Mutating a minibinder against a bacterial response regulator

The target is a response regulator from Gammaproteobacteria, possibly a single domain of it.

Target sequence: MLKIVYIEDSRRPERNTDFKKIIKELAFDGTFEFCDSTEVNVISSIQADGVICHSGMDGYNVIKHFAKKYRWPLLAYSGSVETTPYLRPTGTQGRMFTVDSKYFEDVLPDFLKRCEDFRSDCS

Starting binder sequence: SEEAELERLIEQLREVVLDSALEQYAEKAAAQGKPLSAEEIERIFEEIKRSLGNTPEMRKVVDEVKEEFLRKYLQ

Predicted starting complex, target first:
């Protein structure tokens, strides 16, 4: 059973609400947990099969560091200029992905499947 | 102990700062095809300072890592 941690961007409360609704309506075999802090001691303590955050949020550098250190699959959504409806690999580990925020709902099932595949391969 | 826990937290913070700085340096240097100037490196660390918060202790850690980085990468 997957455990996915969504790290809230406190500067985007309406987006947090919208994305939580998308997550709650999604049928998958797992749980979502919500984290409202990017302090080093909080992020370093997260145990997760995948992490979701806004790449433009304060504390993104902390999240990226621990995602690399702990090899978390990471979905970093953004209001970037790229508008493709796919997960895009980023970084060097093959576990980090970006997507334009407007396609978050479209790509979320693909991200969750990748989290499951990564967990199975490491076991 | 509280002292050991604080030291561990400061070390994790230094690792975060250094990791972020190295990533940004590599991206920007690759994009321009040459090493970054001291001014460009300073801008990286100012951005890191902004993203991590503005307490005096946090700024001190970032500034310390910056000085070590400049000594190493401007040789």
């Amino acid at each position: 059973m997957l455990k996915i941690v969504y790290i809230e961007d406190s500067r985007r409360p309406e987006r947090n609400t919208d994305f939580k609704k998308i997550i709650k309506e999604l049928a998958f075999d797992g749980t979502f947990e919500f984290c409202d802090s990017t302090e080093v001691n909080v992020i370093s303590s997260i145990q997760a099969d995948g992490v979701i955050c806004h790449s433009g949020m304060d504390g993104y550098n902390v999240i990226k560091h621990f995602a690399k250190k702990y090899r978390w699959p990471l979905l970093a959504y953004s209001g970037s200029v790229e508008t493709t409806p796919y997960l895009r690999p980023t970084g060097t580990q093959g576990r980090m992905f970006t997507v334009d925020s407007k396609y978050f709902e479209d790509v979320l099932p693909d991200f969750l499947k990748r989290c499951e595949d990564f967990r199975s391969d490491c076991s | 102990s509280e002292e050991a826990e604080l030291e561990r937290l400061i070390e994790q913070l230094r690792e975060v700062v250094l990791d972020s700085a190295l990533e940004q340096y590599a991206e920007k240097a690759a994009a321009q095809g040459k090493p970054l100037s001291a001014e460009e490196i300073e801008r990286i660390f100012e951005e890191i300072k902004r993203s991590l918060g503005n307490t005096p202790e946090m700024r001190k850690v970032v500034d310390e890592v910056k000085e070590e980085f400049l000594r190493k990468y401007l040789q």

All structures and binding effects described here are computed predictions, not experimental measurements.

The first design combines Leu18Ile, Glu23Asp and Phe45Tyr, and comes out behind the starting binder in the prediction. Of the original residues, only Glu23 steadily engages the target, through a salt bridge to its Lys64. The mutant cannot be placed reliably, so the cause is unclear.

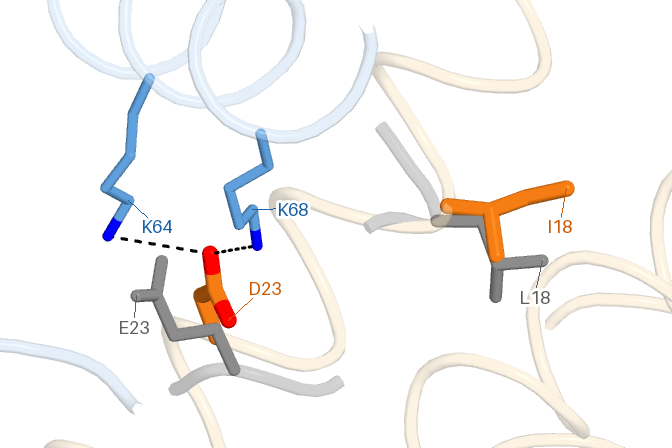
Glu23Asp and Leu18Ile with target Lys64 and Lys68, showing old side chains in gray, new ones in orange and target residues in blue. Only one of the repeated predictions is pictured each time, with dashes for its possible hydrogen bonds; only those that persist from model to model count as bonds in the text.

Glu23Gly with Gln24Arg is predicted to be harmful. Glycine removes the carboxylate that pairs with target Lys64 and tends to loosen helices, while arginine replaces a glutamine that grazes target Asn61. Either could matter, but the modelled binding mode is uncertain.

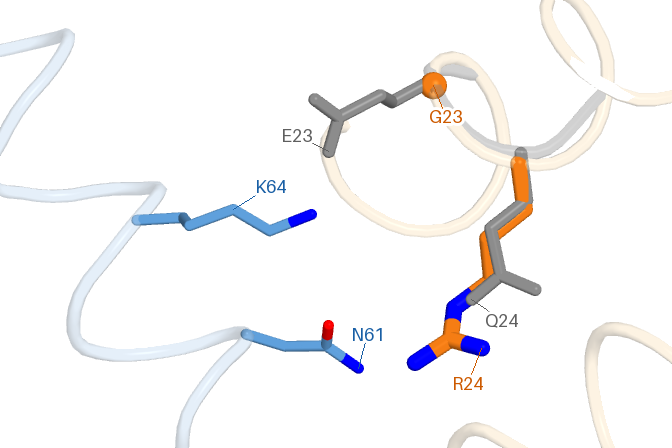
Glu23Gly and Gln24Arg laid onto the earlier design's pose, with target Asn61 and Lys64.

A design carrying Leu9Phe, Val16Ile and Ser51Ala is predicted to bind more weakly. In the parent, Leu9 rests on target Asn41, Val16 sits against target Val62, His65 and Phe66, and Ser51 hydrogen-bonds to target Gly59 and Asn61. Crowding is plausible, but there is no dependable mutant complex to confirm it.

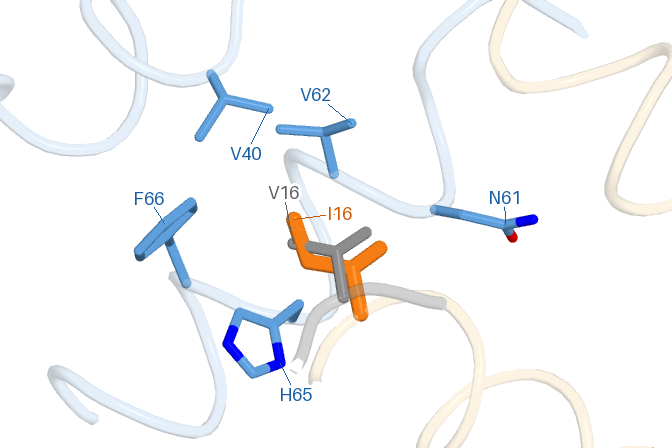
Val16Ile with target Val40, Asn61, Val62, His65 and Phe66.

Together, Leu9Ser and Glu23Asn are predicted to be damaging. The binder's placement becomes uncertain, perhaps because its first helix gives up both a nonpolar contact with target Asn41 and the charge facing target Lys64.

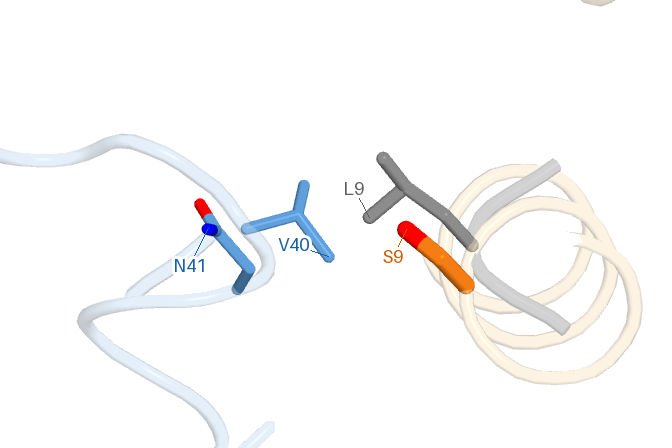
Leu9Ser with target Val40 and Asn41.

Gln12Phe plus Ala29Glu comes out behind in the prediction. The parent's Gln12 lies against target Val40, whereas its Ala29 makes no lasting contact. An aromatic ring may fit poorly at position 12, though the new complex is too uncertain to tell.

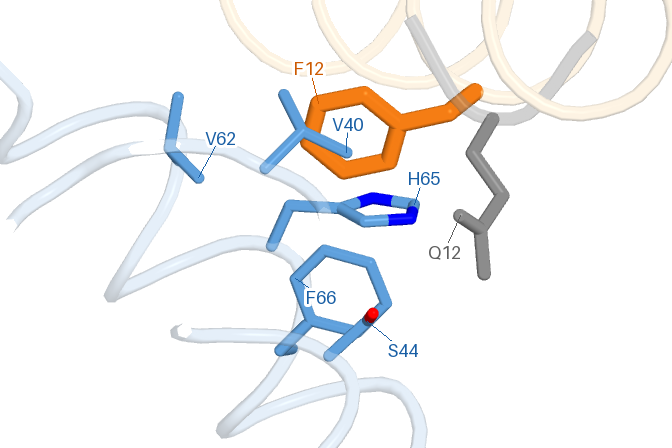
Gln12Phe with target Val40, Ser44, Val62, His65 and Phe66.

The combination of Ser20Ala, Ala29Lys and Gln32Ser is predicted to be advantageous and becomes the parent. Alanine keeps serine's contact with target Asn61, and binder positions 29 and 32 stay out of the interface. Alanine may steady the first helix, but the contacts do not explain the gain or single out a mutation.

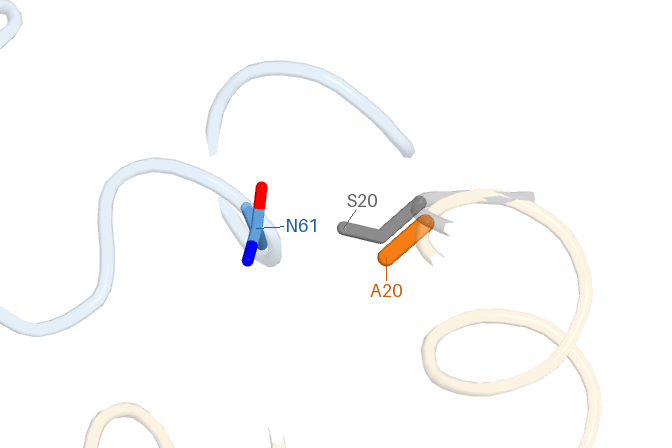
Ser20Ala with target Asn61.

With Gln12Phe and Val16Leu, the design is predicted to bind far more weakly. In this parent, Gln12 meets target Val40 and Phe66, and Val16 meets target Val62 and His65. Enlarging both leaves no reliable docking, which suggests that this largely hydrophobic patch has little spare room.

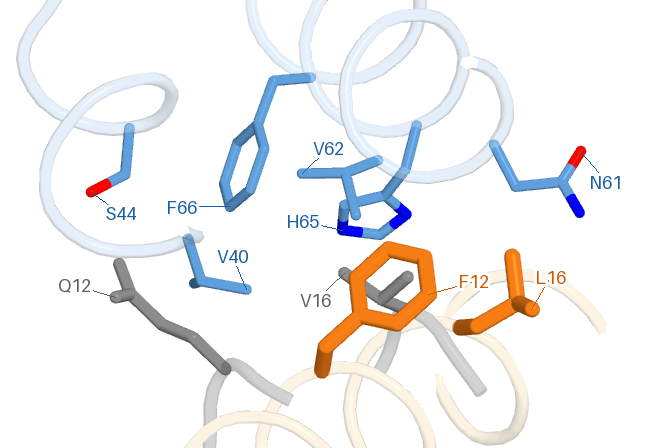
Gln12Phe and Val16Leu with target Val40, Ser44, Asn61, Val62, His65 and Phe66.

Pairing Leu13Met with Glu23Asp puts the design far ahead in the prediction, and both are carried forward. Flexible Met13 settles against target Val40, which leucine only brushes. Asp23 forms salt bridges with target Lys64 and Lys68, where glutamate reaches only Lys64, and binder Leu52 gains contact with target Val62. Glu23Asp also appears in the first design, which falls behind, so its value may depend on its companions.

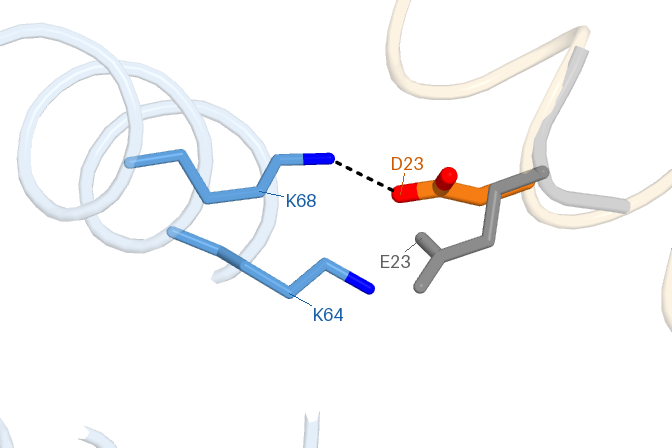
Glu23Asp with target Lys64 and Lys68.

Asp19Glu, Asp23Asn and Leu52Tyr are together predicted to be very damaging. The parent's Asp19 hydrogen-bonds to target His65 and pairs with target Lys68, its Asp23 bridges target Lys64 and Lys68, and its Leu52, on the second helix, covers target Gly59 and Val62. A longer acid, a lost charge or a bulky ring could each disturb this arrangement, and no trustworthy placement emerges.

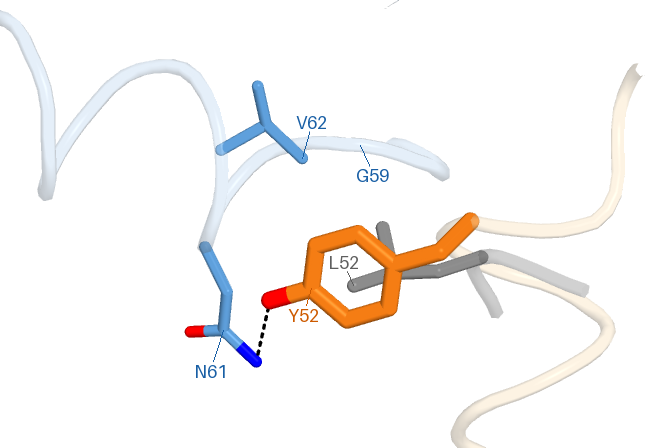
Leu52Tyr with target Gly59, Asn61 and Val62.

Leu52Phe with Arg59Gln comes out far behind in the prediction. Phenylalanine keeps leucine's contact with target Val62 but trades target Gly59 for Asn61. Binder position 59, on the third helix, has no steady contact either way, so the ring's fit is the likelier problem.

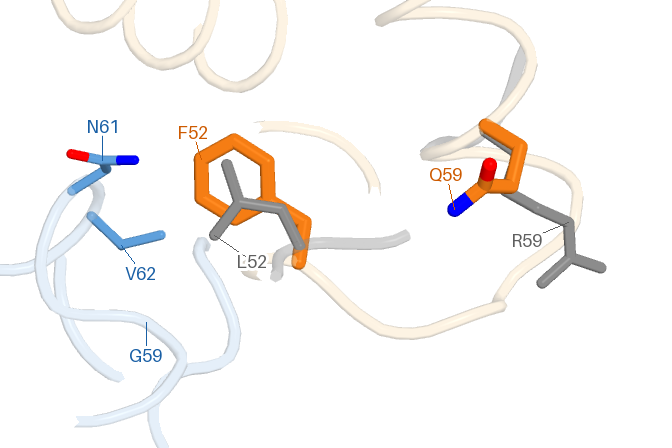
Leu52Phe and Arg59Gln with target Gly59, Asn61 and Val62.

Glu2Ala and Tyr73Phe are predicted to be harmless, finishing about level with the parent, which is retained. Neither position engages the target before or after, although binder Leu52 loses touch with target Val62.

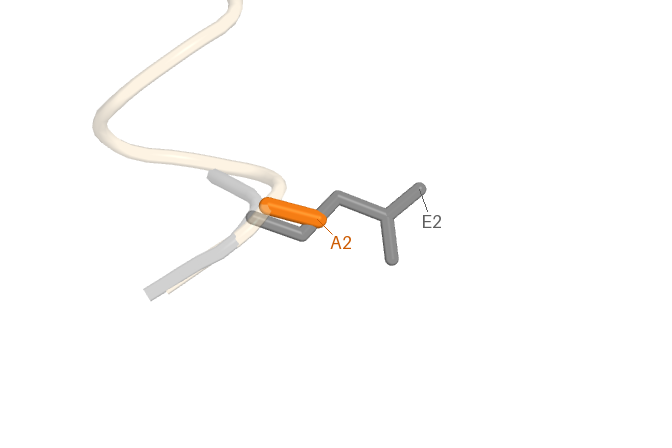
Glu2Ala, with no target residue near enough to draw.

A design with Asn54His and Glu57Leu is predicted to bind more tightly and takes over as the parent. From a binder loop, His54 hydrogen-bonds to target Asp58, where asparagine has no steady partner. That bond is a plausible source of the gain, though Leu57, outside the interface on the third helix, may contribute indirectly.

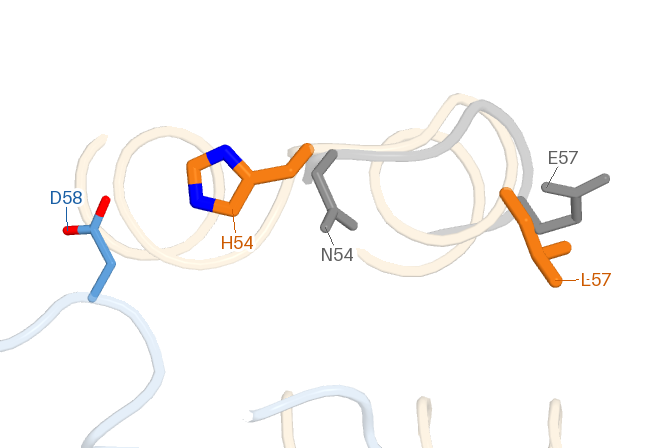
Asn54His and Glu57Leu with target Asp58.

Met13Glu, His54Gly and Met58Trp are jointly predicted to be very harmful. Glutamate only skims target Val40, a poor partner for a charge, glycine loses the bond to target Asp58, and tryptophan lacks methionine's faint touch on target Val40. Binder Val16 and Leu52 also shed hydrophobic contacts, and those gained by binder Gln12 and Ser51 apparently cannot compensate.

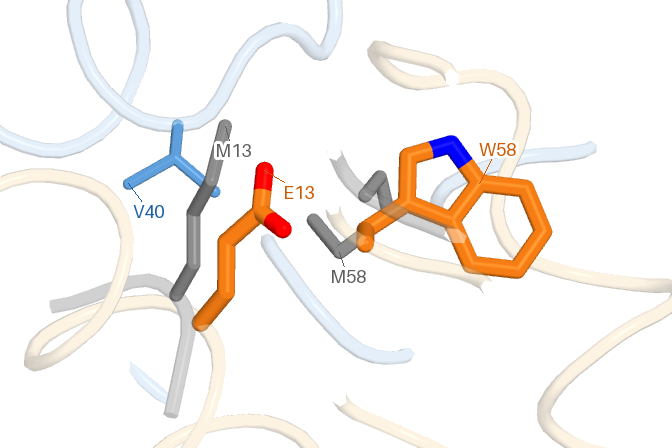
Met58Trp and Met13Glu with target Val40.

In the prediction, Glu15Lys with Leu52Met comes out behind. Reversing the charge at position 15 breaks the salt bridge to target Lys69, leaving a glancing contact with target His65. Methionine holds target Val62 but not Gly59, and binder Arg50 ends up near the like-charged target Arg11. Both electrostatics and packing may suffer.

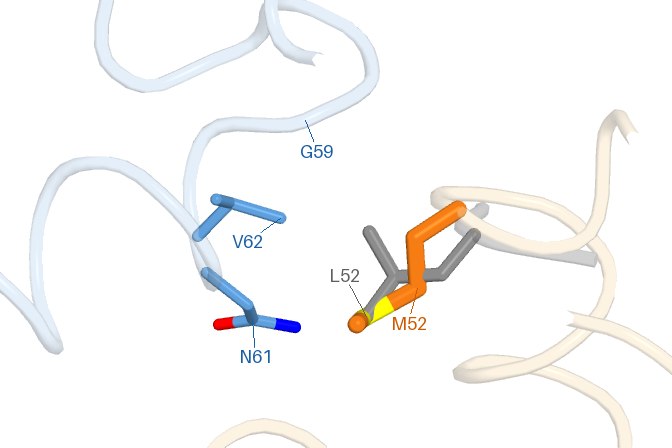
Leu52Met with target Gly59, Asn61 and Val62.

Glu15Gln and Ala20Leu give a design predicted to bind much more weakly. Neutral glutamine also forfeits the salt bridge to target Lys69. Leucine still meets target Asn61, but binder Val16 and Leu52 both lose target Val62, as though the larger side chain props the surfaces apart.

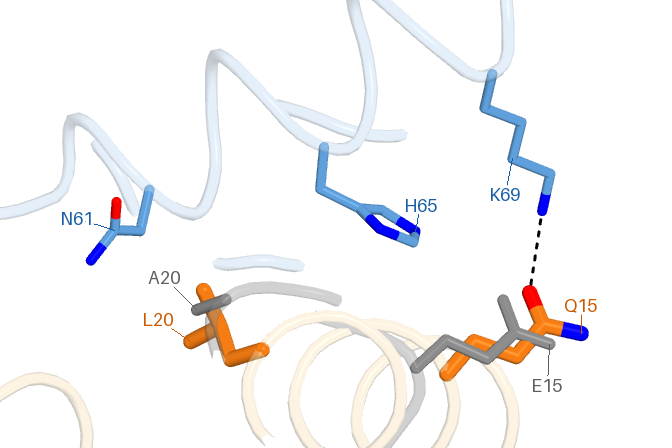
Glu15Gln and Ala20Leu with target Asn61, His65 and Lys69.

Combining Ala20Ile, Leu52Arg and His54Tyr is predicted to be strongly damaging. Isoleucine stays against target Asn61, but tyrosine drops the hydrogen bond to target Asp58. Arginine forms a salt bridge with that aspartate, yet leaves target Gly59 and Val62 and approaches target Arg11. The new ion pair seems not to repay these costs.

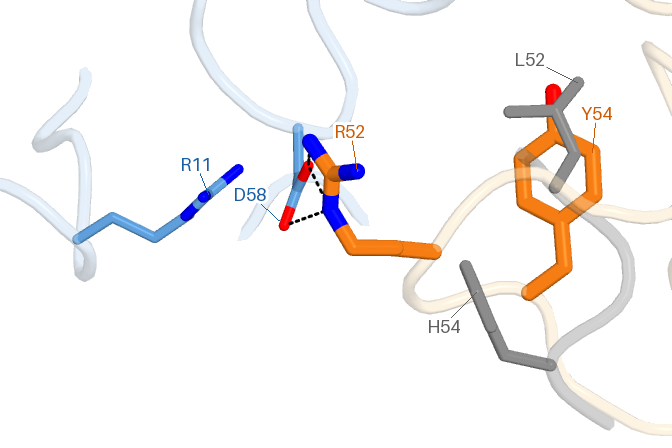
Leu52Arg and His54Tyr with target Arg11 and Asp58, the old binder laid onto the new pose.

Gln12Trp with Met58Val lands far behind in the prediction. Tryptophan extends glutamine's contact with target Phe66 to target Val40 and Ser44, while valine loses methionine's slight touch on Val40. Meanwhile binder Leu9, Met13 and Leu52 come off target Asn41, Val40 and Val62, respectively. The large ring probably makes its contacts at the expense of the wider fit.

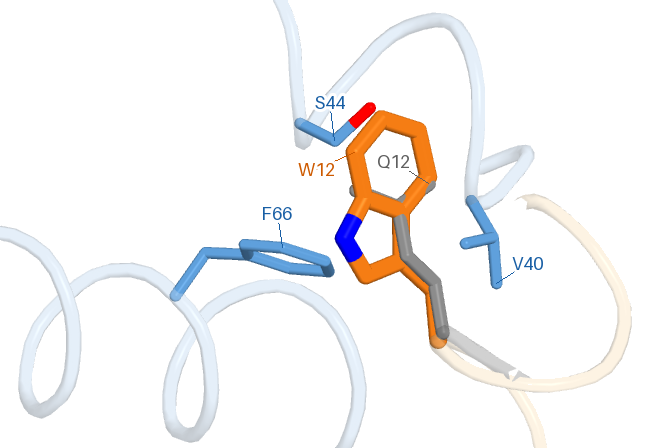
Gln12Trp with target Val40, Ser44 and Phe66.

The best design overall carries Leu13Met, Ser20Ala, Glu23Asp, Ala29Lys, Gln32Ser, Asn54His and Glu57Leu. It comes out far ahead of the start in the prediction, with a confidently modelled interface.

Final binder sequence: SEEAELERLIEQMREVVLDAALDQYAEKKAASGKPLSAEEIERIFEEIKRSLGHTPLMRKVVDEVKEEFLRKYLQ

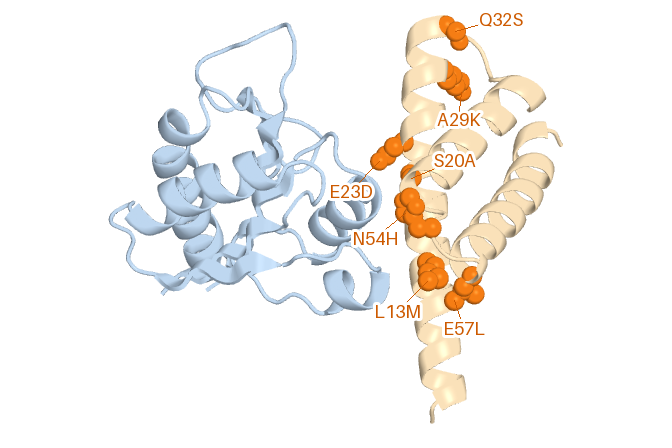
The whole final complex, with the target pale blue, the binder pale orange and side chains that differ from the start as orange spheres.

The predictions favor a binder whose first helix lays moderately sized side chains against the target's helices. Binder Leu9 and Met13 cover target Val40, Gln12 meets target Phe66, Val16 fits against target Val62, His65 and Phe66, and a small Ala20 faces target Asn61. Along the same helix, they favor acids opposite the target's lysines: Glu15 for Lys69, Asp19 for Lys68 and nearby His65, and Asp23 for Lys64 and Lys68.

Around the adjoining target loop, the favored arrangement has an aliphatic Leu52 on target Gly59 and Val62, with binder His54 and Arg50 offering target Asp58 a hydrogen bond and a salt bridge.

Because every design changes several residues, these preferences remain inferences. With that caution, the predictions argue against aromatic rings at binder positions 12 and 52, extra bulk at 16 and 20, charges at 13 and 52, removing the acids at 15 and 23, and giving up the hydrogen bond at 54.